The target was a STAS/SEC14 domain-containing protein from Betaproteobacteria.

Target sequence: MSYTMLWEPKGVYKHFAGFLSFQEYARSQEEVLGDSRVDDIRYVINDLLDIEGYAVAPEQAEYAAAFNRASALSNPRIRIAYVTNDKRLALLVKVVGALSAYELRVFPSLAEARSWACEGSSA

Starting antibody Fv, numbered sequentially along each chain: VH: QVQLQQPGAELVKPGASVKLSCKASGYTSTRDSAHWVKQRPGRGLEWIGRIIPRSGVIAYNEKFKSKATLQVDKPSSTAYMQLSSLTSEDSAVYYCARLIIIDDKPFFYWGQGTTLTVSS VL: QAVVTQESALTTSPGETVTLTCRSSTGDVENLFYANWVQEKPDHLFTGLIGGTSNRVPGVPARFSGSLIGDKAALTITGGQTEDEAIYFCALPFNTVRVFGGGTKLTVL

Predicted starting complex, target first:
């Protein structure tokens, strides 16, 4: 398993490490959607600073976005942050965001991601 | 220049433990991981595991989960691998390799290896 | 457990181009985008050559290149030299682990 998941009072923190396959990323989406706490969260943080590589391609963007659209039917108010300095991955996140019901943003640090994701919540 | 320093040789007795070290220098990237590889004659290369200094997160090859323990000391840029309950099957050359992300590209740099001999 | 397959041995001559290949037993191609190639010379001298399938490690001679050919990662040595005689290992990532191929012994005659 290339990730761990920490449920926080208003969000989910995912930490990815090693080689990130699309299958593993999709599993992380399924885990959130399948948990009863999904209706209570306002953010998801994908910490990608420790990955050593990834196999996520543009043709998979629609599948990832479909999960976001399905999730939005029951909880429409989730901000999704990605923490990475990888330029290609940042571009892929923009593609997924354009197809998704949620706002997706990329940040170079965890602190910046948390500032946006948590303070932007309708607290 | 990236440099990885490993001791050249260790001689230990069966049943003991040993702690192998790998000191890295010559780069400033904060995106790295320390990997360990076992080589025996005729057995090829076996990946043992990896530790990520930023988070302390470790992954092991299942084969080595009960044999190896990985640690890192961030201030000294030194990675460690402890091997426990040593047997003759543990006699091998052990390499550290650092995967360093430079301009979003994952490059491996290798130490010269430590020859571990387990002998009574 | 996944197996990474490489040619066991290849022979070339100085000035010739040779291609070494690396394939996953699972048939998955996504991990082939993150192949690493490493050279082993006598006295256990390991040198990283290629990371991320196609990116040359800084300082590695330009005659070494990496690519993806069909369902295989490939290391190409363009205009091989006598000092390129070595064993070449490929490593592929599988989620949290890495698997090395058996290595290709390259002989330069």
């Amino acid at each position: 398993m290339s990730y761990t998941m920490l449920w926080e009072p208003k969000g989910v923190y995912k930490h990815f490490a090693g080689f990130l396959s699309f299958q593993e990323y999709a599993r992380s989406q399924e885990e959130v959607l399948g948990d009863s706490r999904v209706d209570d969260i306002r953010y998801v943080i994908n910490d990608l600073l420790d990955i050593e590589g990834y196999a996520v391609a543009p043709e998979q963007a629609e599948y990832a976005a479909a999960f976001n659209r399905a999730s939005a039917l029951s909880n429409p108010r989730i901000r999704i942050a990605y923490v990475t300095n990888d330029k290609r991955l940042a571009l892929l996140v923009k593609v997924v965001g354009a197809l998704s019901a949620y706002e997706l943003r990329v940040f170079p640090s965890l602190a910046e991601a948390r500032s946006w994701a948590c303070e932007g919540s309708s607290a | 220049q990236v440099q990885l320093q490993q001791p050249g040789a260790e001689l230990v007795k069966p049943g003991a433990s040993v702690k192998l070290s790998c000191k890295a220098s010559g780069y400033t990237s904060t995106r790295d991981s320390a990997h360990w590889v076992k080589q025996r004659p005729g057995r090829g290369l076996e990946w043992i595991g990896r530790i990520i200094p930023r988070s302390g997160v470790i992954a092991y090859n299942e084969k080595f989960k009960s044999k190896a323990t990985l640690q890192v000391d961030k201030p000294s840029s030194t990675a460690y691998m402890q091997l426990s309950s040593l047997t003759s099957e543990d006699s091998a050359v052990y390499y550290c390799a650092r995967l360093i992300i430079i301009d979003d590209k994952p490059f491996f740099y290798w130490g010269q290896g430590t020859t571990l001999t387990v002998s009574s | 457990q996944a197996v990474v397959t490489q040619e066991s041995a290849l022979t070339t001559s100085p000035g010739e181009t040779v291609t070494l290949t690396c394939r996953s037993s699972t048939g998955d191609v996504e991990n082939l985008f993150y192949a690493n190639w490493v050279q082993e010379k006598p006295d256990h001298l390991f040198t990283g050559l290629i990371g991320g399938t196609s990116n040359r490690v800084p300082g590695v001679p330009a005659r070494f290149s990496g690519s993806l050919i069909g369902d295989k990662a490939a290391l190409t040595i363009t205009g091989g030299q006598t000092e390129d005689e070595a064993i070449y290992f490929c490593a592929l990532p599988f989620n949290t682990v890495r698997v090395f191929g058996g290595g290709t012994k390259l002989t330069v005659l």

All structures and outcomes were computed rather than measured, with each effect judged by comparing how a prediction model rated the interfaces.

The first candidate changed H:isoleucine 101 to threonine and L:threonine 96 to aspartate (H: and L: mark the antibody's heavy and light chains; unprefixed residues are the target's). The predicted effect was positive. In CDR-H3, H:Ile101 had grazed Ile51 and Glu52, whereas threonine made no lasting contact. In CDR-L3, L:Asp96 gave up packing against Ser2 and only brushed Met1, Ala17 and Gly18. The H:Arg50 salt bridge to Glu52 also disappeared, so the contacts did not explain the gain. This candidate became the template, the best design so far, on which further substitutions were made and judged.

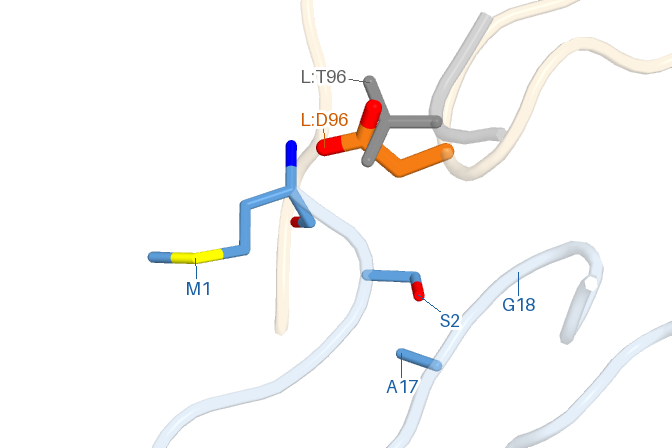
L:threonine 96 to aspartate near Met1, Ser2, Ala17 and Gly18, with the old side chain gray, the new one orange and target residues blue. In every panel, a dashed line is a polar contact in that particular model; the text goes by what most predictions agree on, which may be fewer bonds.

Changing H:serine 33 to isoleucine and H:leucine 99 to isoleucine was predicted to be very harmful. H:Ser33, in CDR-H1, had hydrogen-bonded to Glu52, which isoleucine could only lean against. H:Ile99 scarcely reached that glutamate, and H:His35 lost its hydrogen bond to it. Although the H:Arg50 salt bridge returned, depriving a carboxylate of donors was probably costly.

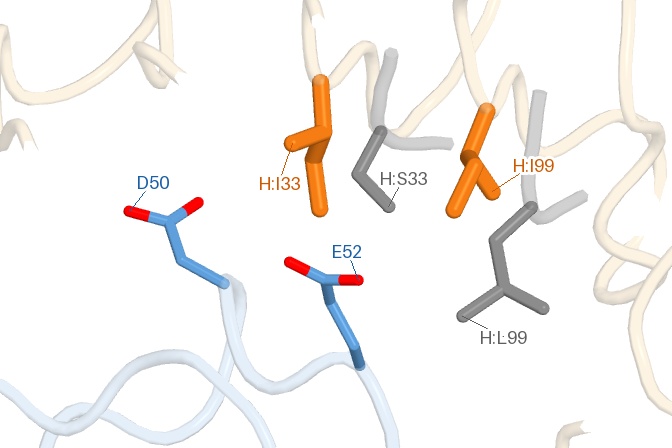
H:serine 33 to isoleucine and H:leucine 99 to isoleucine, with Asp50 and Glu52.

With H:arginine 54 to lysine, predicted affinity was lower. The CDR-H2 arginine had rested against Leu49, but lysine found no stable partner. Both are positive, so arginine's reach and flat guanidinium group probably mattered.

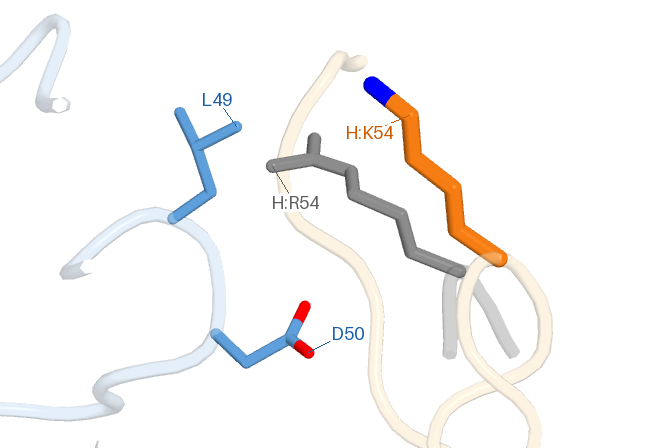
H:arginine 54 to lysine, with Leu49 and Asp50.

The pair H:isoleucine 52 to tyrosine and L:proline 93 to phenylalanine was predicted to destabilize the complex greatly. H:Ile52 had touched Asp50; tyrosine also reached Ala17 and hydrogen-bonded to Glu52 and the backbones of Gly18 and Asp50. L:Phe93 extended the proline's contact with Phe19 to Gly18 and Glu52. However, H:His35 lost its bond to Glu52, suggesting that the added bulk disturbed the arrangement around that residue.

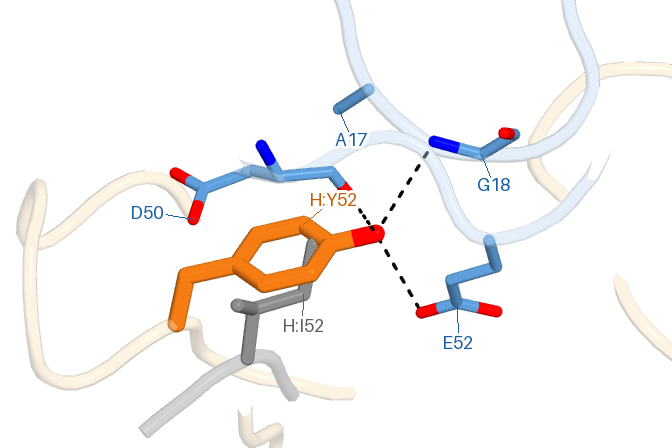
H:isoleucine 52 to tyrosine, with Ala17, Gly18, Asp50 and Glu52.

Combining H:serine 55 to asparagine with L:tyrosine 34 to serine had a roughly neutral predicted effect. H:Asn55 kept the hydrogen bond to Asp50 and added one to His15. In CDR-L1, L:Ser34 still touched Phe19 but lost the tyrosine's contact with Gly53 and its bond to the Tyr54 backbone. Gains and losses may have cancelled, and the template stayed.

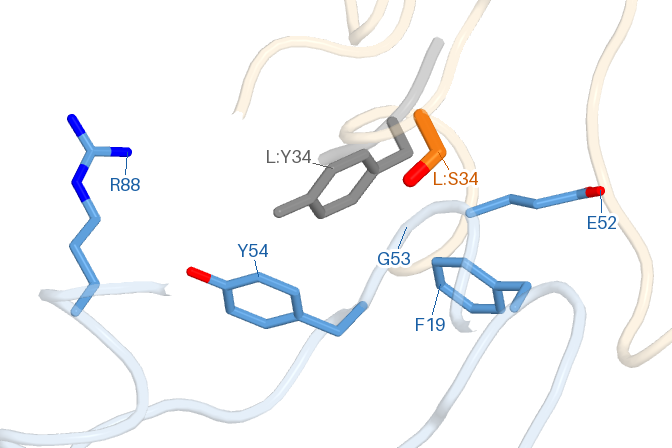
L:tyrosine 34 to serine, with Phe19, Gly53 and Tyr54.

Substituting L:tyrosine 34 to phenylalanine and L:aspartate 96 to glutamate was predicted to be harmless, though no improvement. Without the hydroxyl, the ring lay against Phe19, Gly53 and Tyr54 but made no backbone hydrogen bond, which therefore seemed dispensable. L:Glu96 remained as peripheral as the aspartate. Neither substitution was kept.

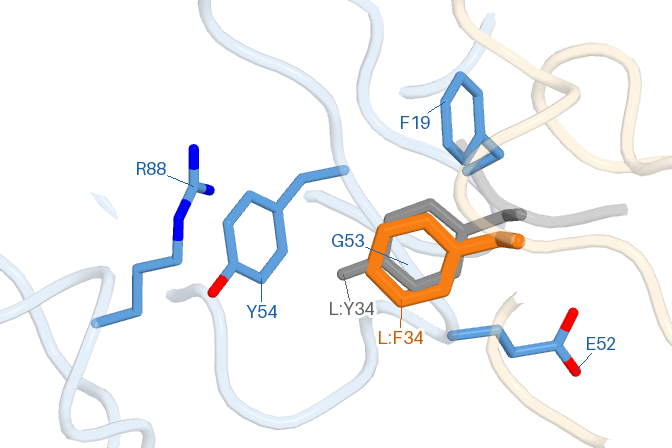
L:tyrosine 34 to phenylalanine, with Phe19, Gly53 and Tyr54.

The candidate carrying L:tyrosine 34 to glutamine alone was superior by the score. Glutamine preserved the packing on Phe19 and Gly53 and the bond to the Tyr54 backbone, while H:Arg54 gained contact with Asp50. A flexible amide may have fitted more comfortably than a ring, though such similar contacts left the cause uncertain. L:Gln34 entered the template.

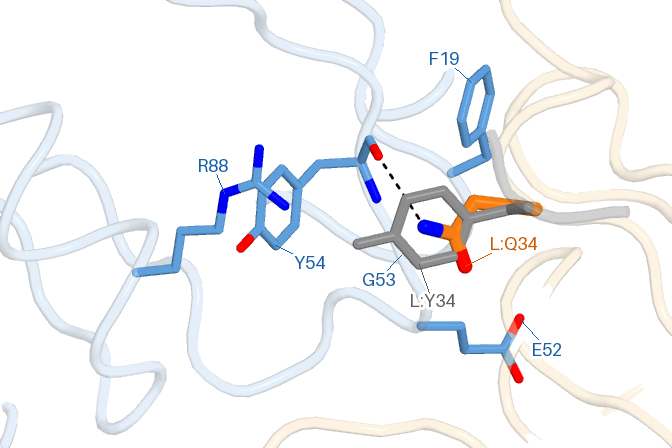
L:tyrosine 34 to glutamine, with Phe19, Gly53 and Tyr54.

For H:serine 55 to aspartate, the predicted effect was strongly negative. Serine had hydrogen-bonded to Asp50, but the new complex could not be placed reliably enough to read its contacts. Since asparagine, similar in size but neutral, had been tolerated in an earlier pair, repulsion from Asp50 was the likely cause.

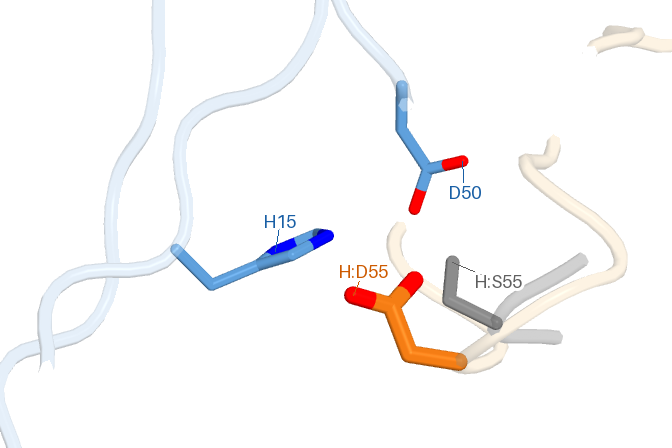
H:serine 55 to aspartate, with His15 and Asp50.

Together, H:isoleucine 52 to phenylalanine and L:phenylalanine 33 to glutamine were predicted to stabilize the complex. H:Phe52 covered Glu52 as well as Asp50, while L:Gln33 touched Ala55 as its predecessor had. Elsewhere, H:Arg31 settled against Asp86 and L:Asn95 against Met1 and Ser2, although H:Arg54 lost its salt bridge to Asp47. The broader packing may have helped, and both substitutions joined the template.

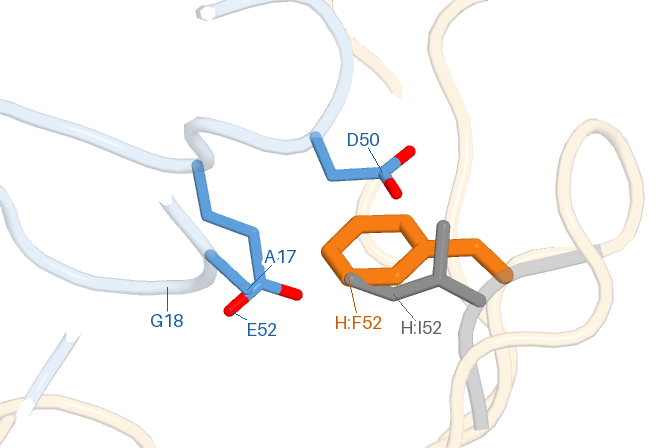
H:isoleucine 52 to phenylalanine, with Asp50 and Glu52.

Predicted affinity was lower after changing L:glutamate 30 to leucine. This CDR-L1 glutamate had lain against Phe19, Ser21 and Ala55 and hydrogen-bonded to the Phe22 backbone. Leucine retained only Ala55. Shorter and unable to accept a hydrogen bond, it apparently could not secure this edge of the interface.

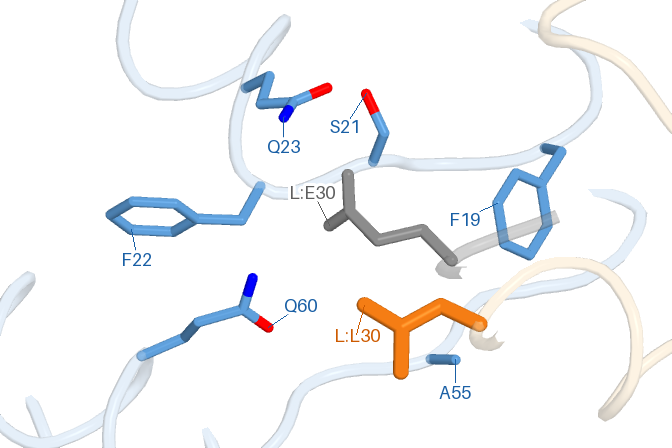
L:glutamate 30 to leucine, with Phe19, Ser21, Phe22 and Ala55.

H:phenylalanine 52 to serine gave a candidate that was inferior by the score. Serine reached Asp50 but no longer Glu52, and the contacts of H:Arg31 with Asp86 and L:Asn95 with Met1, which had arrived with the ring, were lost. The phenyl group thus seemed to fill useful space.

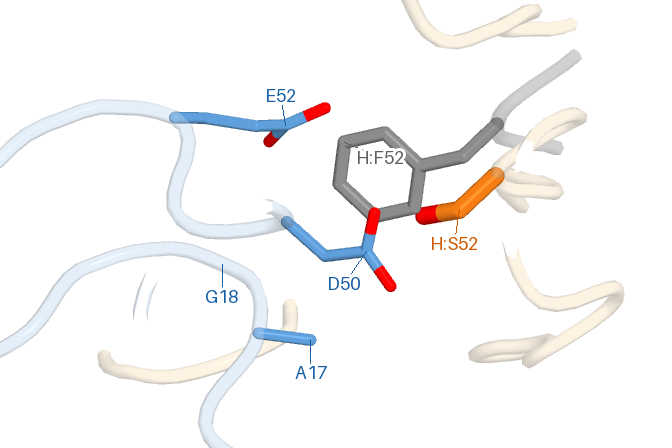
H:phenylalanine 52 to serine, with Asp50 and Glu52.

Changing both H:serine 33 to alanine and L:proline 93 to alanine had a large negative predicted effect. H:Ala33 lacked the hydroxyl that had bonded to Glu52. L:Ala93 still met Phe19, but L:Glu30 let go of Ser21 and Phe22, and L:Asn31 of Phe19. Either the missing donor or a less rigid CDR-L3 could have been responsible.

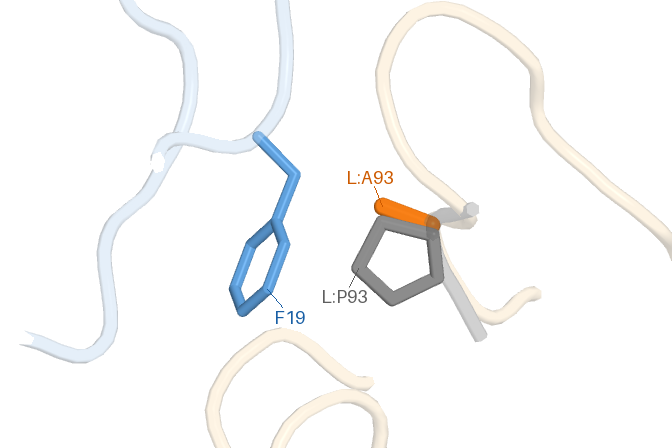
L:proline 93 to alanine, with Phe19.

The substitutions H:aspartate 104 to tyrosine and L:asparagine 95 to aspartate were jointly predicted to be very harmful. H:Tyr104 removed a like-charge pairing with Asp86 and packed against Asp86 and Lys87, but forfeited the aspartate's bond to the Lys87 backbone. L:Asp95 kept the asparagine's contacts and added a bond to the Met1 backbone, yet placed negative charge beside Glu24. That repulsion or the lost bond may have outweighed the gains.

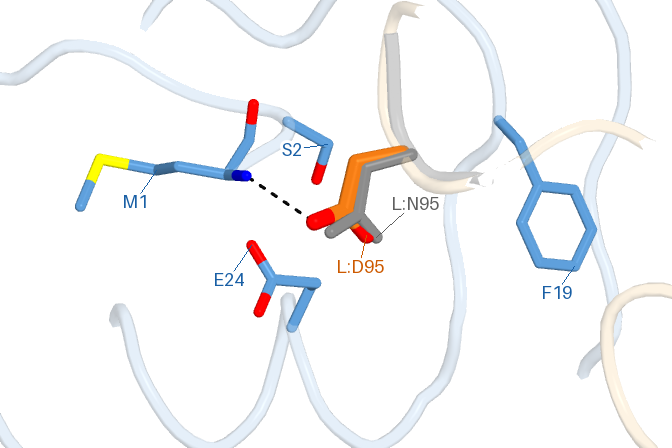
L:asparagine 95 to aspartate, with Met1, Ser2, Phe19 and Glu24.

With H:phenylalanine 52 to tyrosine and H:serine 55 to threonine, predicted affinity was much lower. The antibody shifted on the target. H:Tyr52 left Glu52 for His15 and Ala17, H:Thr55 lost the bond to Asp50, and H:Ser33 lost its bond to Glu52. An extra hydroxyl and an extra methyl may have been more than CDR-H2 could accommodate. Both candidates containing H:Tyr52 had fared poorly, though neither isolated it.

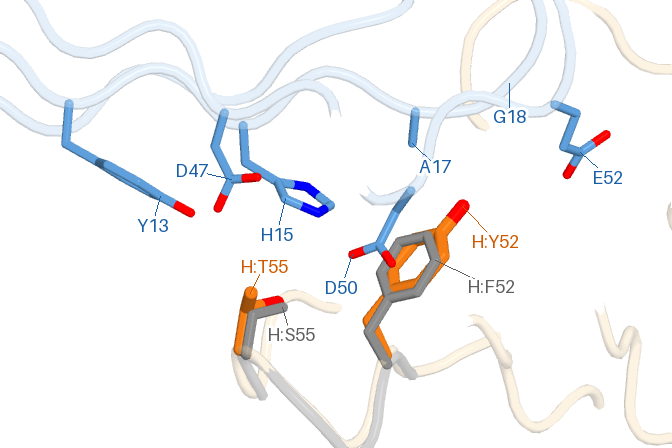
H:phenylalanine 52 to tyrosine and H:serine 55 to threonine near His15, Ala17, Asp50 and Glu52, with the old binder laid onto the new pose.

Pairing H:histidine 35 to tyrosine with H:aspartate 104 to lysine was predicted to destabilize the complex severely. The old residues had bonded to Glu52 and the Lys87 backbone, respectively; neither replacement held any contact. The pose moved, and H:Ser33 released Glu52. Lysine might have been expected to pair with Asp86 but did not, and the larger tyrosine may have displaced Glu52.

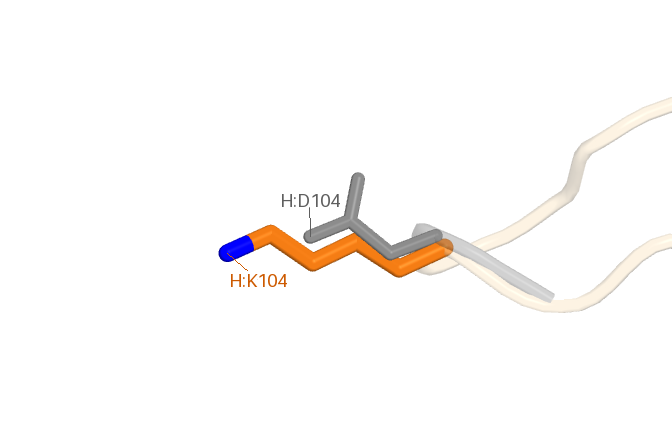
H:aspartate 104 to lysine, with the old binder laid onto the new pose and no target residue close enough to draw.

The candidate with H:valine 57 to isoleucine and H:proline 106 to leucine was far inferior by the score. H:Ile57 touched His15 as valine had, and H:Leu106 pressed on Glu52, which proline had only skimmed. Meanwhile, H:Arg31 and H:Asp104 lost their packing against Asp86. Removing the proline may have reshaped CDR-H3, although the pair could not be separated.

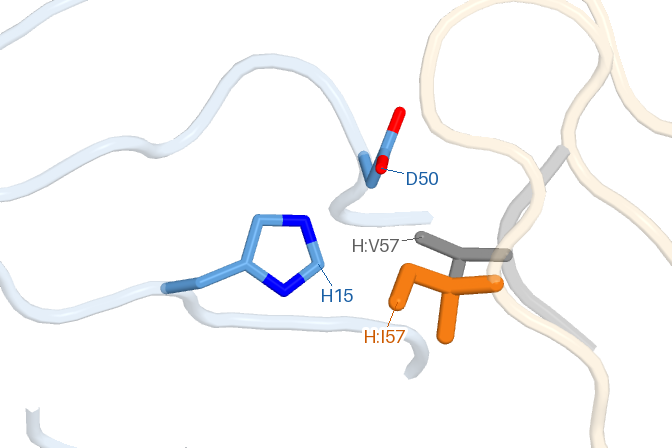
H:valine 57 to isoleucine, with His15 and Asp50.

For H:serine 33 to alanine with L:arginine 98 to tyrosine, the predicted effect was strongly negative. The serine's hydrogen bond and the CDR-L3 arginine's salt bridge had both held Glu52, and the replacements hardly touched it. Losing polar partners from both chains probably left its charge poorly compensated.

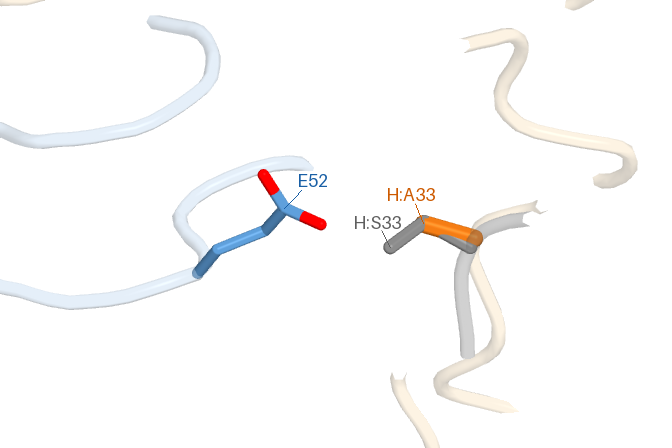
H:serine 33 to alanine, with Glu52.

The best design overall carried H:Phe52, H:Thr101, L:Gln33, L:Gln34 and L:Asp96. Its predicted affinity was far higher than at the start, and its interface was modelled with confidence.

Final sequence: VH: QVQLQQPGAELVKPGASVKLSCKASGYTSTRDSAHWVKQRPGRGLEWIGRIFPRSGVIAYNEKFKSKATLQVDKPSSTAYMQLSSLTSEDSAVYYCARLITIDDKPFFYWGQGTTLTVSS VL: QAVVTQESALTTSPGETVTLTCRSSTGDVENLQQANWVQEKPDHLFTGLIGGTSNRVPGVPARFSGSLIGDKAALTITGGQTEDEAIYFCALPFNDVRVFGGGTKLTVL

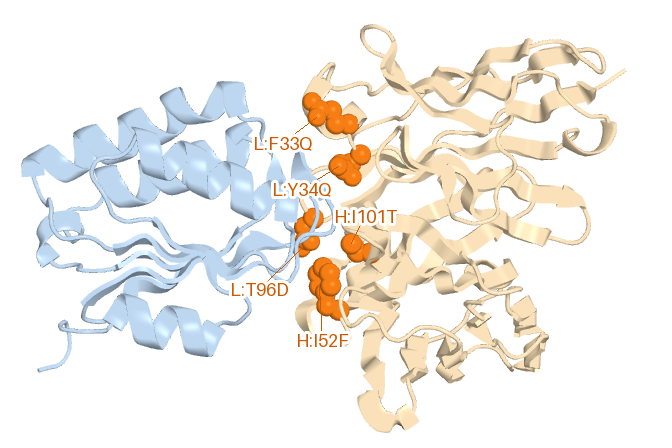
The whole final complex, with the target pale blue, the binder pale orange and side chains that differ from the start as orange spheres.

Overall, the predictions favored surrounding the target's Glu52 with donors and positive charge: H:Ser33, H:His35, H:Arg50 and L:Arg98, with H:Leu99 and H:Phe52 packed alongside. Every candidate that replaced H:Ser33, H:His35 or L:Arg98 fared much worse, though always with a second substitution. Around Leu49 and Asp50, they favored arginine at H:54 and a small neutral donor at H:55, while H:Arg31 supplied a salt bridge to Asp86.

Around Phe19, the predictions favored side chains that combined packing with a hydrogen bond to the target's backbone, namely L:Glu30 to Phe22 and L:Gln34 to Tyr54, supported by L:Pro93 and a neutral L:Asn95. They argued against negative charge beside Asp50 and, less certainly, against negative charge beside Glu24, tyrosine at H:52, replacing H:Asp104 or the CDR3 prolines, and any added bulk that cost Glu52 its polar partners.